A nanobody and its variants against an ABM domain-containing protein

The starting design is a nanobody that rests all three of its CDR loops on an ABM domain-containing protein from Gammaproteobacteria, at a site where a helical stretch lies beside a strand.

Target sequence: MSNQVFNTVKVQAAPGCSDELGKQLQKIVDTLRELPGCDSYMVDRCPEDDTRWTVSAHWQSEAAMQAHFNCPEVQGFIGLIDSRLANAVDFNSFPIV

Starting nanobody: QVQLVETGGGLVQPGGSLRLSCAASGFSLLLKLMGWARQVPGKGLEWVSYILLNSPKGYQSSVKGRFTISRDNAKSTVYLQMNSLKPEDTAVYYCARGTGRLTPDLTISYLEYWGQGTQVTVSS

In silico complex, binder last:
């Protein structure tokens, strides 16, 4: 069976910023969802801790997933630290790239 | 296996420049926090600069404006351009790999793998 190809971005909101963080995450994801080979890109708020967010995406191929990490649109997640909306951003993928 | 190899150190006069290179193998740089740290004689190990993707995360205050971190993913290499060098920059410089995690307050504890180091000596 073919393995799933996906990535996650886990984001910890800065104090008082979780609602605004969610709005900015959705804006970033709306842009990324349009990239070639993207099957889905979703934003989910942690039910146990409303300051934590998980962004997840599924891809048609490892090559498509790898290419999107080189696009400038993905740097929007890094910008969340600079704008002080987030206290942590953590990138992971499967397969590990 | 994960390897980090630093090159580019040496003896330089105050005001001079050096470019350090860190060749990485056994992993992809793409989602890793990469950085430089230094061991100053008589002091502990301190961070210098970090980079994630193509975005420098930060610089220690004593080097800001003089040092520039960069990376070339195709060559699996991280660089540290050091300009306007001062005697207090004398140290062993280490390339290091962290996780993909980015935070506003970076400390030396975020780094998991270290190279062998390259000596930089700034002296007249």

Every structure and outcome here comes from computation, and none from measurement. Residues are numbered sequentially along each chain, not by an antibody scheme.

In CDR1, Ser28 touches the target's Val97, Leu30 meets its Phe69, and Leu31 lies against its Phe69, Phe91, Asn92 and Val97. CDR2 covers the target's Ile78 and Phe91 using Leu52, Leu53 and Ser55. In CDR3, Arg101 through Pro104 run along the target's strand from Asp90 back to Asn87. Each round makes one mutation in the incumbent, the best nanobody so far.

Round 1. What happens on changing leucine 102 to isoleucine, in CDR3?

Prediction: The ranking hardly moves, and the starting design remains the incumbent. Leu102 sits against the target's Ile78 and Ile81 and forms a backbone hydrogen bond with its Val89. Isoleucine keeps that bond and the Ile78 contact but trades Ile81 for the target's Phe91, which the binder's Leu31 no longer reaches. These hydrophobic gains and losses may simply cancel.

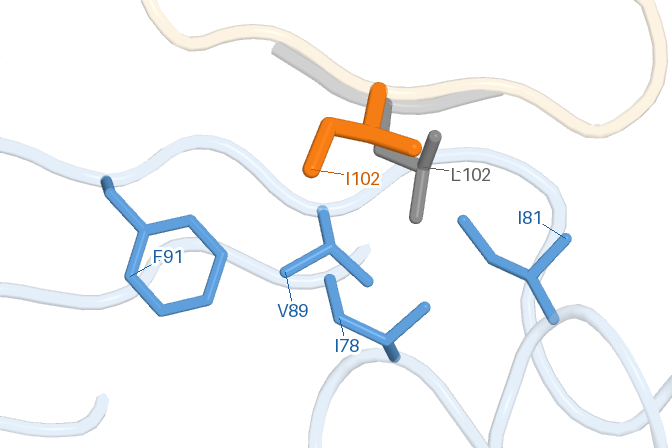
Leucine 102 (gray) to isoleucine (orange), with the target's Ile78, Ile81, Val89 and Phe91 in blue. Each close-up shows one of several predicted models, with close polar atoms joined by dashes; only those that persist from model to model count as bonds in the text.

Round 2. How does the design respond to changing lysine 57 to leucine, in CDR2?

Prediction: The calculation favors it, and Leu57 is carried forward. Lysine only grazes the target's Ile81, and leucine just brushes its Ile78. An uncharged side chain may be a more suitable neighbor for these nonpolar helix residues, though such faint contacts explain little.

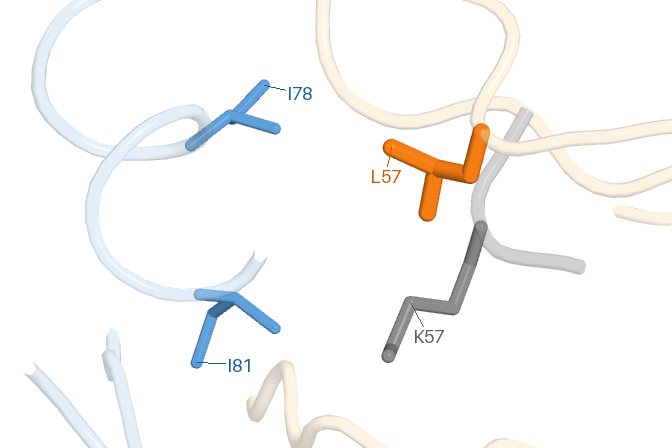
Lysine 57 to leucine, with the target's Ile78 and Ile81.

Round 3. What comes of changing leucine 31 to serine, in CDR1?

Prediction: This variant ranks far worse, so Leu31 stays. In the incumbent, the leucine spans the target's helical Phe69 and its strand residues Phe91, Asn92 and Ser93. Serine reaches only Phe69. Elsewhere, the binder's Ser28 leaves the target's Val97 and hydrogen-bonds to its Gln66, while the binder's Leu53 picks up the target's Gln75. These additions apparently cannot replace a nonpolar side chain that bridges helix and strand.

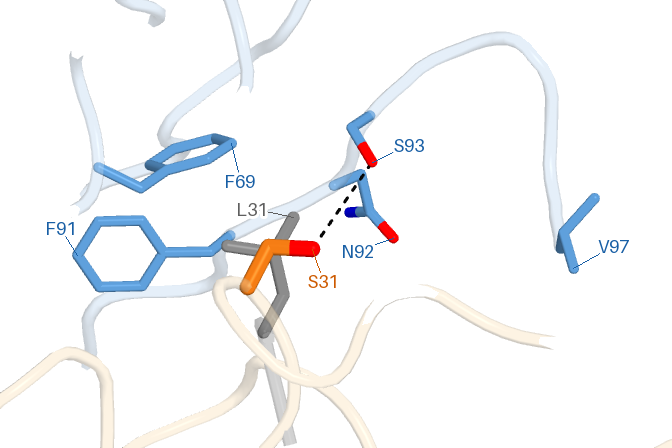
Leucine 31 to serine, with the target's Phe69, Phe91, Asn92, Ser93 and Val97.

Round 4. What about threonine 103 to leucine, in CDR3?

Prediction: Affinity is expected to stay about the same, and Thr103 is retained. Either side chain rests on the target's Ala88, and the variant adds a contact between the binder's Ser55 and the target's Gln75. An alanine offers little surface to cover, which may be why a larger hydrophobic partner brings no benefit.

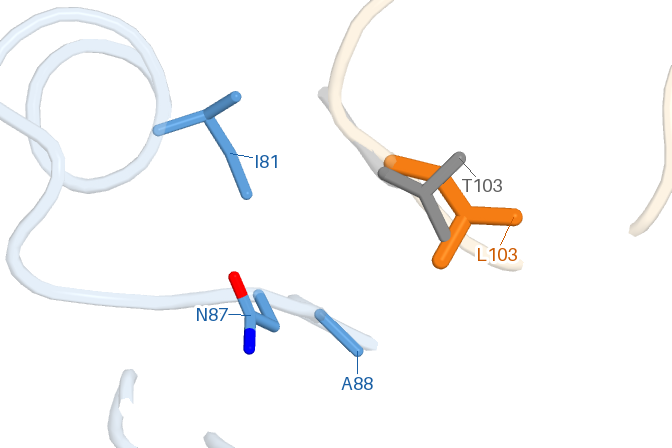
Threonine 103 to leucine, with the target's Ile81, Asn87 and Ala88.

Round 5. Where does changing leucine 31 to tryptophan leave the design?

Prediction: The calculation strongly disfavors it, and the incumbent holds. Tryptophan preserves leucine's contacts with the target's Phe69, Phe91 and Asn92 but not Ser93. Meanwhile, the binder's Leu53 loses touch with both phenylalanines, suggesting that the bulky ring crowds it out. With serine also faring badly, position 31 seems to need a nonpolar side chain of moderate size.

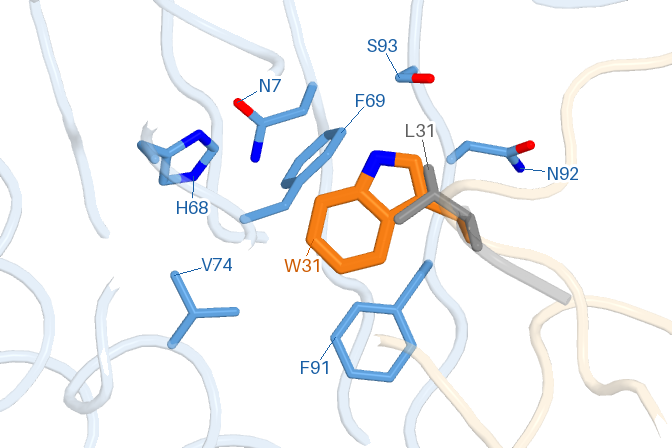
Leucine 31 to tryptophan, among target residues including Phe69, Phe91, Asn92 and Ser93.

Round 6. What follows from changing leucine 53 to tyrosine, in CDR2?

Prediction: It ranks far below the incumbent and is dropped. Leu53 nestles among the target's Phe69, Val74 and Phe91. The tyrosine variant cannot be placed reliably on the target, so its contacts are unknown. A longer, rigid side chain with a polar tip plausibly fits this hydrophobic cluster poorly.

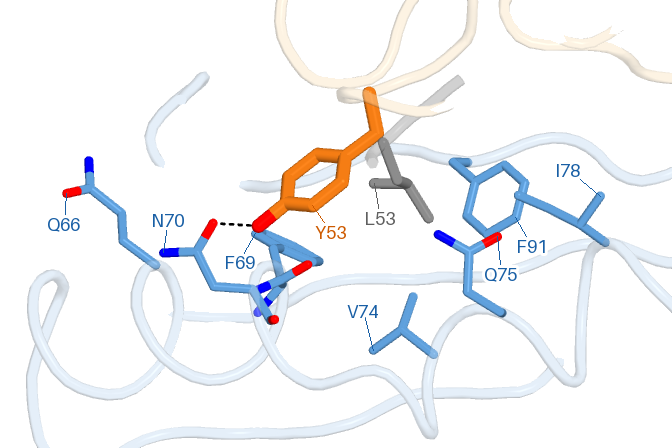
Leucine 53 to tyrosine, with target residues including Phe69, Val74, Ile78 and Phe91.

Round 7. How does leucine 30 to arginine fare, in CDR1?

Prediction: The mutation is expected to reduce affinity sharply, and Leu30 remains. Leucine touches the target's Gln66, Phe69 and Val97. Arginine keeps Gln66 and Phe69, gives up Val97, and makes a hydrogen bond to the target's Asn70. That bond may not repay the cost of drawing a charged group partly out of water and losing leucine's nonpolar fit.

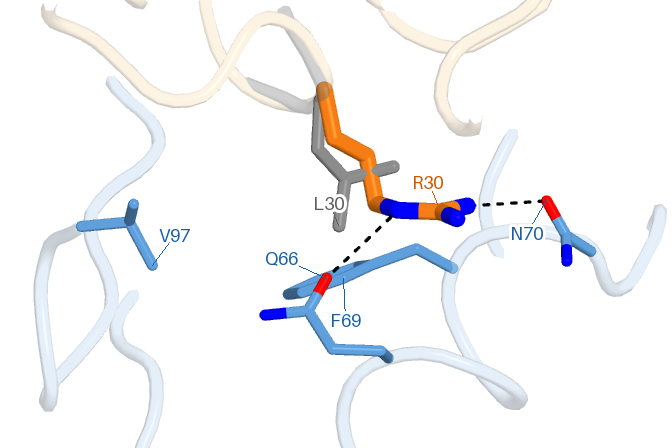
Leucine 30 to arginine, with the target's Gln66, Phe69, Asn70 and Val97.

Round 8. What does leucine 102 to isoleucine do in the present incumbent?

Prediction: It ranks better, and Ile102 joins Leu57 in the incumbent. Isoleucine retains leucine's contacts with the target's Ile78 and Ile81 and the backbone bond to its Val89, and now also presses against that valine. Round 1 gave an exchange of contacts, whereas here there is a net gain. The only sequence difference is the binder's Leu57, so the value of this mutation may depend on its surroundings.

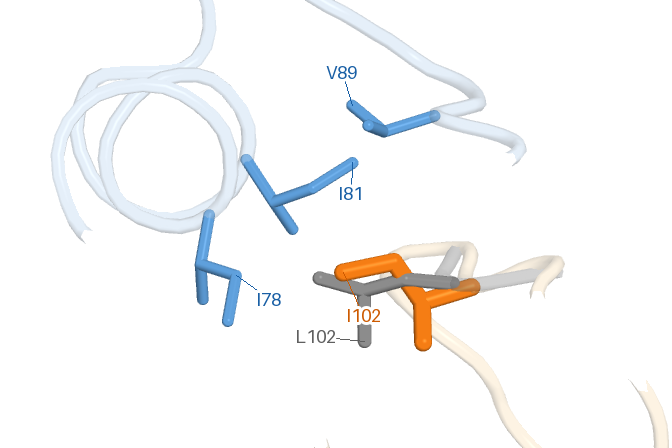
Leucine 102 to isoleucine, with the target's Ile78, Ile81 and Val89.

Round 9. What is the effect of changing leucine 29 to methionine, in CDR1?

Prediction: The calculation has no real preference, so Leu29 is kept. Neither residue makes lasting contact with the target, and exchanging similar nonpolar side chains outside the interface probably disturbs little.

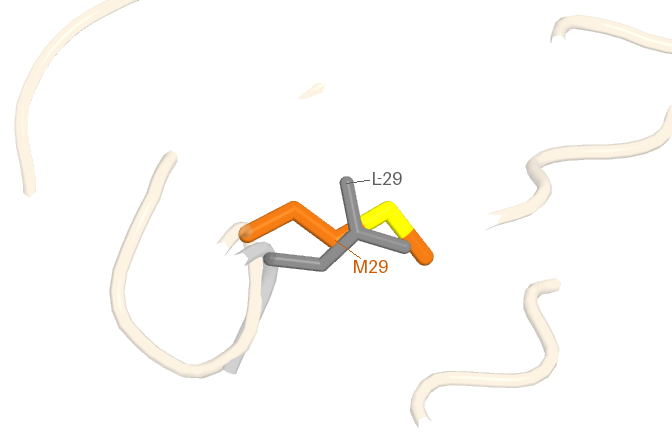
Leucine 29 to methionine, with no target residue near enough to draw.

Round 10. What does leucine 53 to tyrosine do with Ile102 in place?

Prediction: Again it ranks far worse, and the incumbent stands. Here leucine contacts the target's Phe69, Ile78 and Phe91, whereas tyrosine meets its Phe69 and Val74. The binder's Ile102 also changes partners, gaining the target's Phe91 but losing its Ile81 and Val89. Tyrosine seems to upset packing that CDR2 and CDR3 share, a reading consistent with round 6.

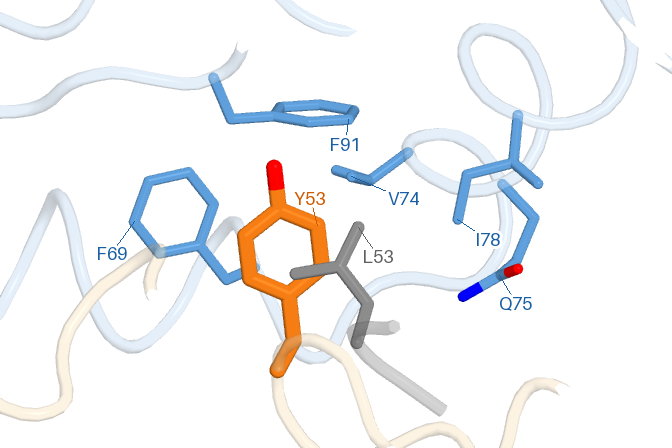
Leucine 53 to tyrosine, with the target's Phe69, Val74, Gln75, Ile78 and Phe91.

Round 11. What happens on changing glycine 100 to phenylalanine, in CDR3?

Prediction: A large reduction in affinity is expected, and Gly100 stays. The glycine backbone hydrogen-bonds to the backbone of the target's Phe91, while phenylalanine finds no stable contact. The binder's Leu30 also loses the target's Gln66 and Val97, and its Leu53 loses the target's Phe69.

New polar links do not make up the difference: the binder's Lys32 forms a salt bridge with the target's Asp90 and a hydrogen bond with its Asn92, and the binder's Ser28 bonds to the target's Val97 backbone. Having no side chain probably lets glycine bring the loop close to the strand.

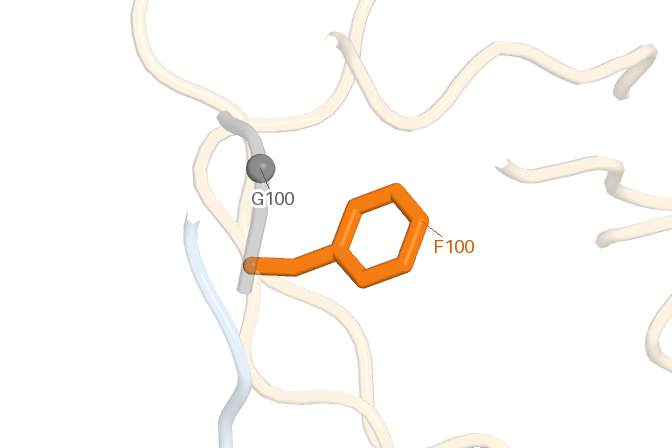
Glycine 100 to phenylalanine, with the old binder laid onto the new pose and no target residue near enough to draw.

Round 12. Next door, what comes of changing arginine 101 to isoleucine?

Prediction: This is heavily disfavored by the calculation, and Arg101 is retained. Arginine lies against the target's Asp90, and isoleucine touches both Asp90 and Ala88. On either side, however, the binder's Gly100 loses its backbone bond to the target's Phe91, and the binder's Ile102 loses the target's Ile78. Isoleucine branches right beside the backbone, which may distort the loop's alignment with the strand.

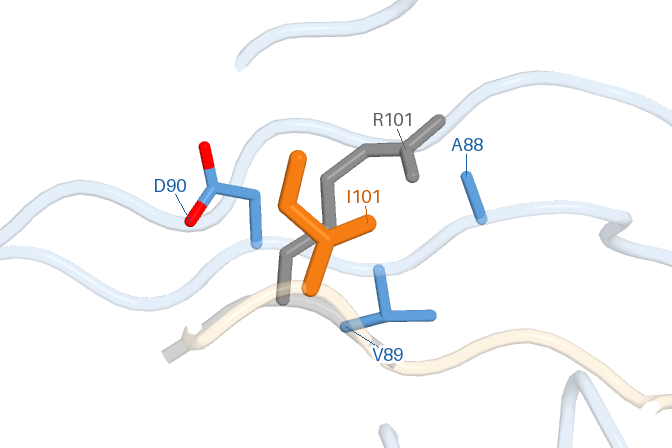
Arginine 101 to isoleucine, with the target's Ala88, Val89 and Asp90.

Round 13. How does arginine 101 to lysine compare?

Prediction: The two rank about level, leaving the incumbent unchanged. Lysine leans on the target's Asp90 just as arginine does. Both are long, flexible and positively charged, so this round alone cannot say which property matters.

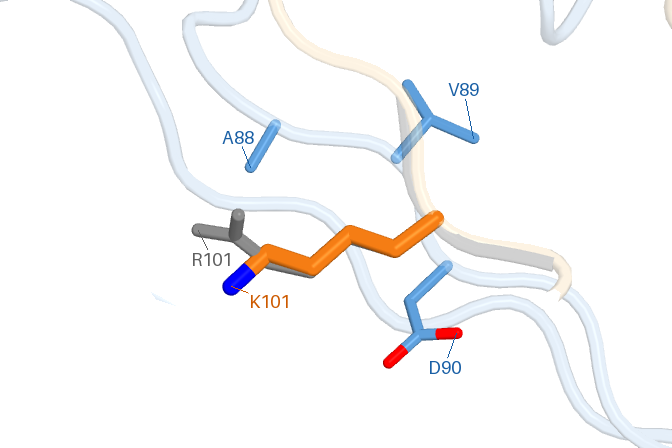
Arginine 101 to lysine, with the target's Ala88, Val89 and Asp90.

Round 14. What about glycine 100 to isoleucine?

Prediction: The variant ranks far worse and is set aside. No dependable model of its complex emerges, so the fate of glycine's backbone bond to the target's Phe91 is unknown. Together with the phenylalanine result, this suggests that the position lacks room for bulk or needs glycine's backbone freedom.

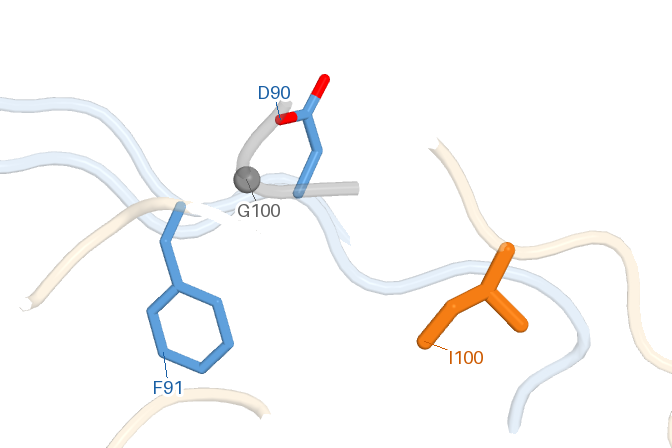
Glycine 100 to isoleucine, with the variant laid onto the earlier design's pose beside the target's Asp90 and Phe91.

Round 15. What follows from changing arginine 101 to phenylalanine?

Prediction: Little change in affinity is expected, and Arg101 stays. Phenylalanine keeps the contact with the target's Asp90 and adds its Ala88, as isoleucine did, but without the neighboring losses. Positive charge therefore looks dispensable. Arginine, lysine and phenylalanine are all unbranched at the first side-chain carbon, which supports shape as the explanation for round 12.

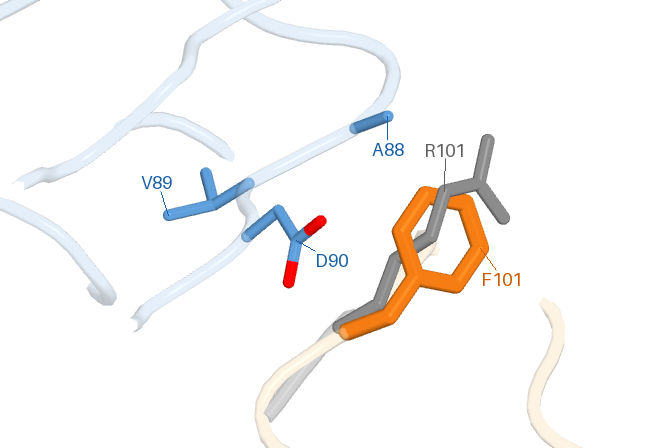
Arginine 101 to phenylalanine, with the target's Ala88, Val89 and Asp90.

Round 16. How does tyrosine 110 to aspartate fare, further along CDR3?

Prediction: It is expected to enhance affinity, and Asp110 enters the incumbent. Neither residue has a persistent contact with the target, and the only change elsewhere is that the binder's Leu30 lets go of the target's Val97. The contacts do not explain this improvement.

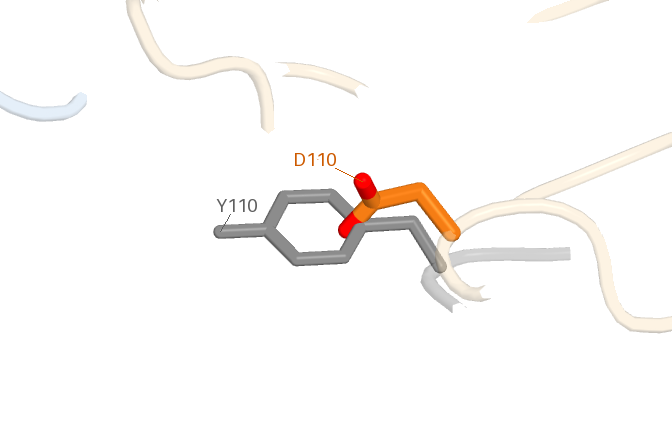
Tyrosine 110 to aspartate, with no target residue near enough to draw.

The best design of the series combines lysine 57 to leucine, leucine 102 to isoleucine and tyrosine 110 to aspartate. It ranks far better than the start, and its interface is predicted with confidence.

Final nanobody: QVQLVETGGGLVQPGGSLRLSCAASGFSLLLKLMGWARQVPGKGLEWVSYILLNSPLGYQSSVKGRFTISRDNAKSTVYLQMNSLKPEDTAVYYCARGTGRITPDLTISDLEYWGQGTQVTVSS

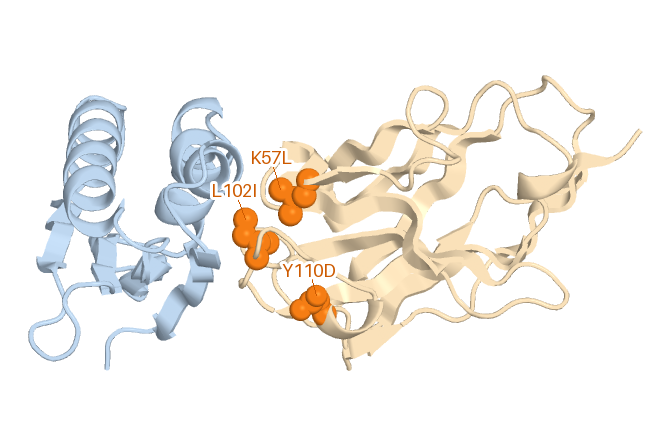
The whole final complex, with the target in pale blue, the binder in pale orange and the side chains that differ from the start as orange spheres.

What, then, does this target want from a binder? The predictions favor medium-sized aliphatic side chains over its hydrophobic patch of Phe69, Ile78, Ile81, Val89 and Phe91. The binder's Leu30, Leu31, Leu53 and Ile102 supply them, supported by Leu52, Ser55 and Pro104, with Leu57 at the rim. The final model also has a hydrogen bond from framework Asn73 to the target's Asn70, whose worth is untested.

The predictions also favor a CDR3 that pairs with the target's strand, backbone to backbone, through Gly100 to the target's Phe91 and Ile102 to its Val89. Binder position 101 accepts arginine, lysine or phenylalanine, position 103 takes threonine or leucine, and aspartate is preferred to tyrosine at 110 for reasons that remain unclear.

The changes predicted to be costly are a small polar or very large residue at 31, tyrosine at 53, arginine at 30, bulk at 100 and a branched residue like isoleucine at 101. Several of these bring new polar contacts, yet the calculation consistently prefers the designs that preserve the hydrophobic fit and the backbone pairing.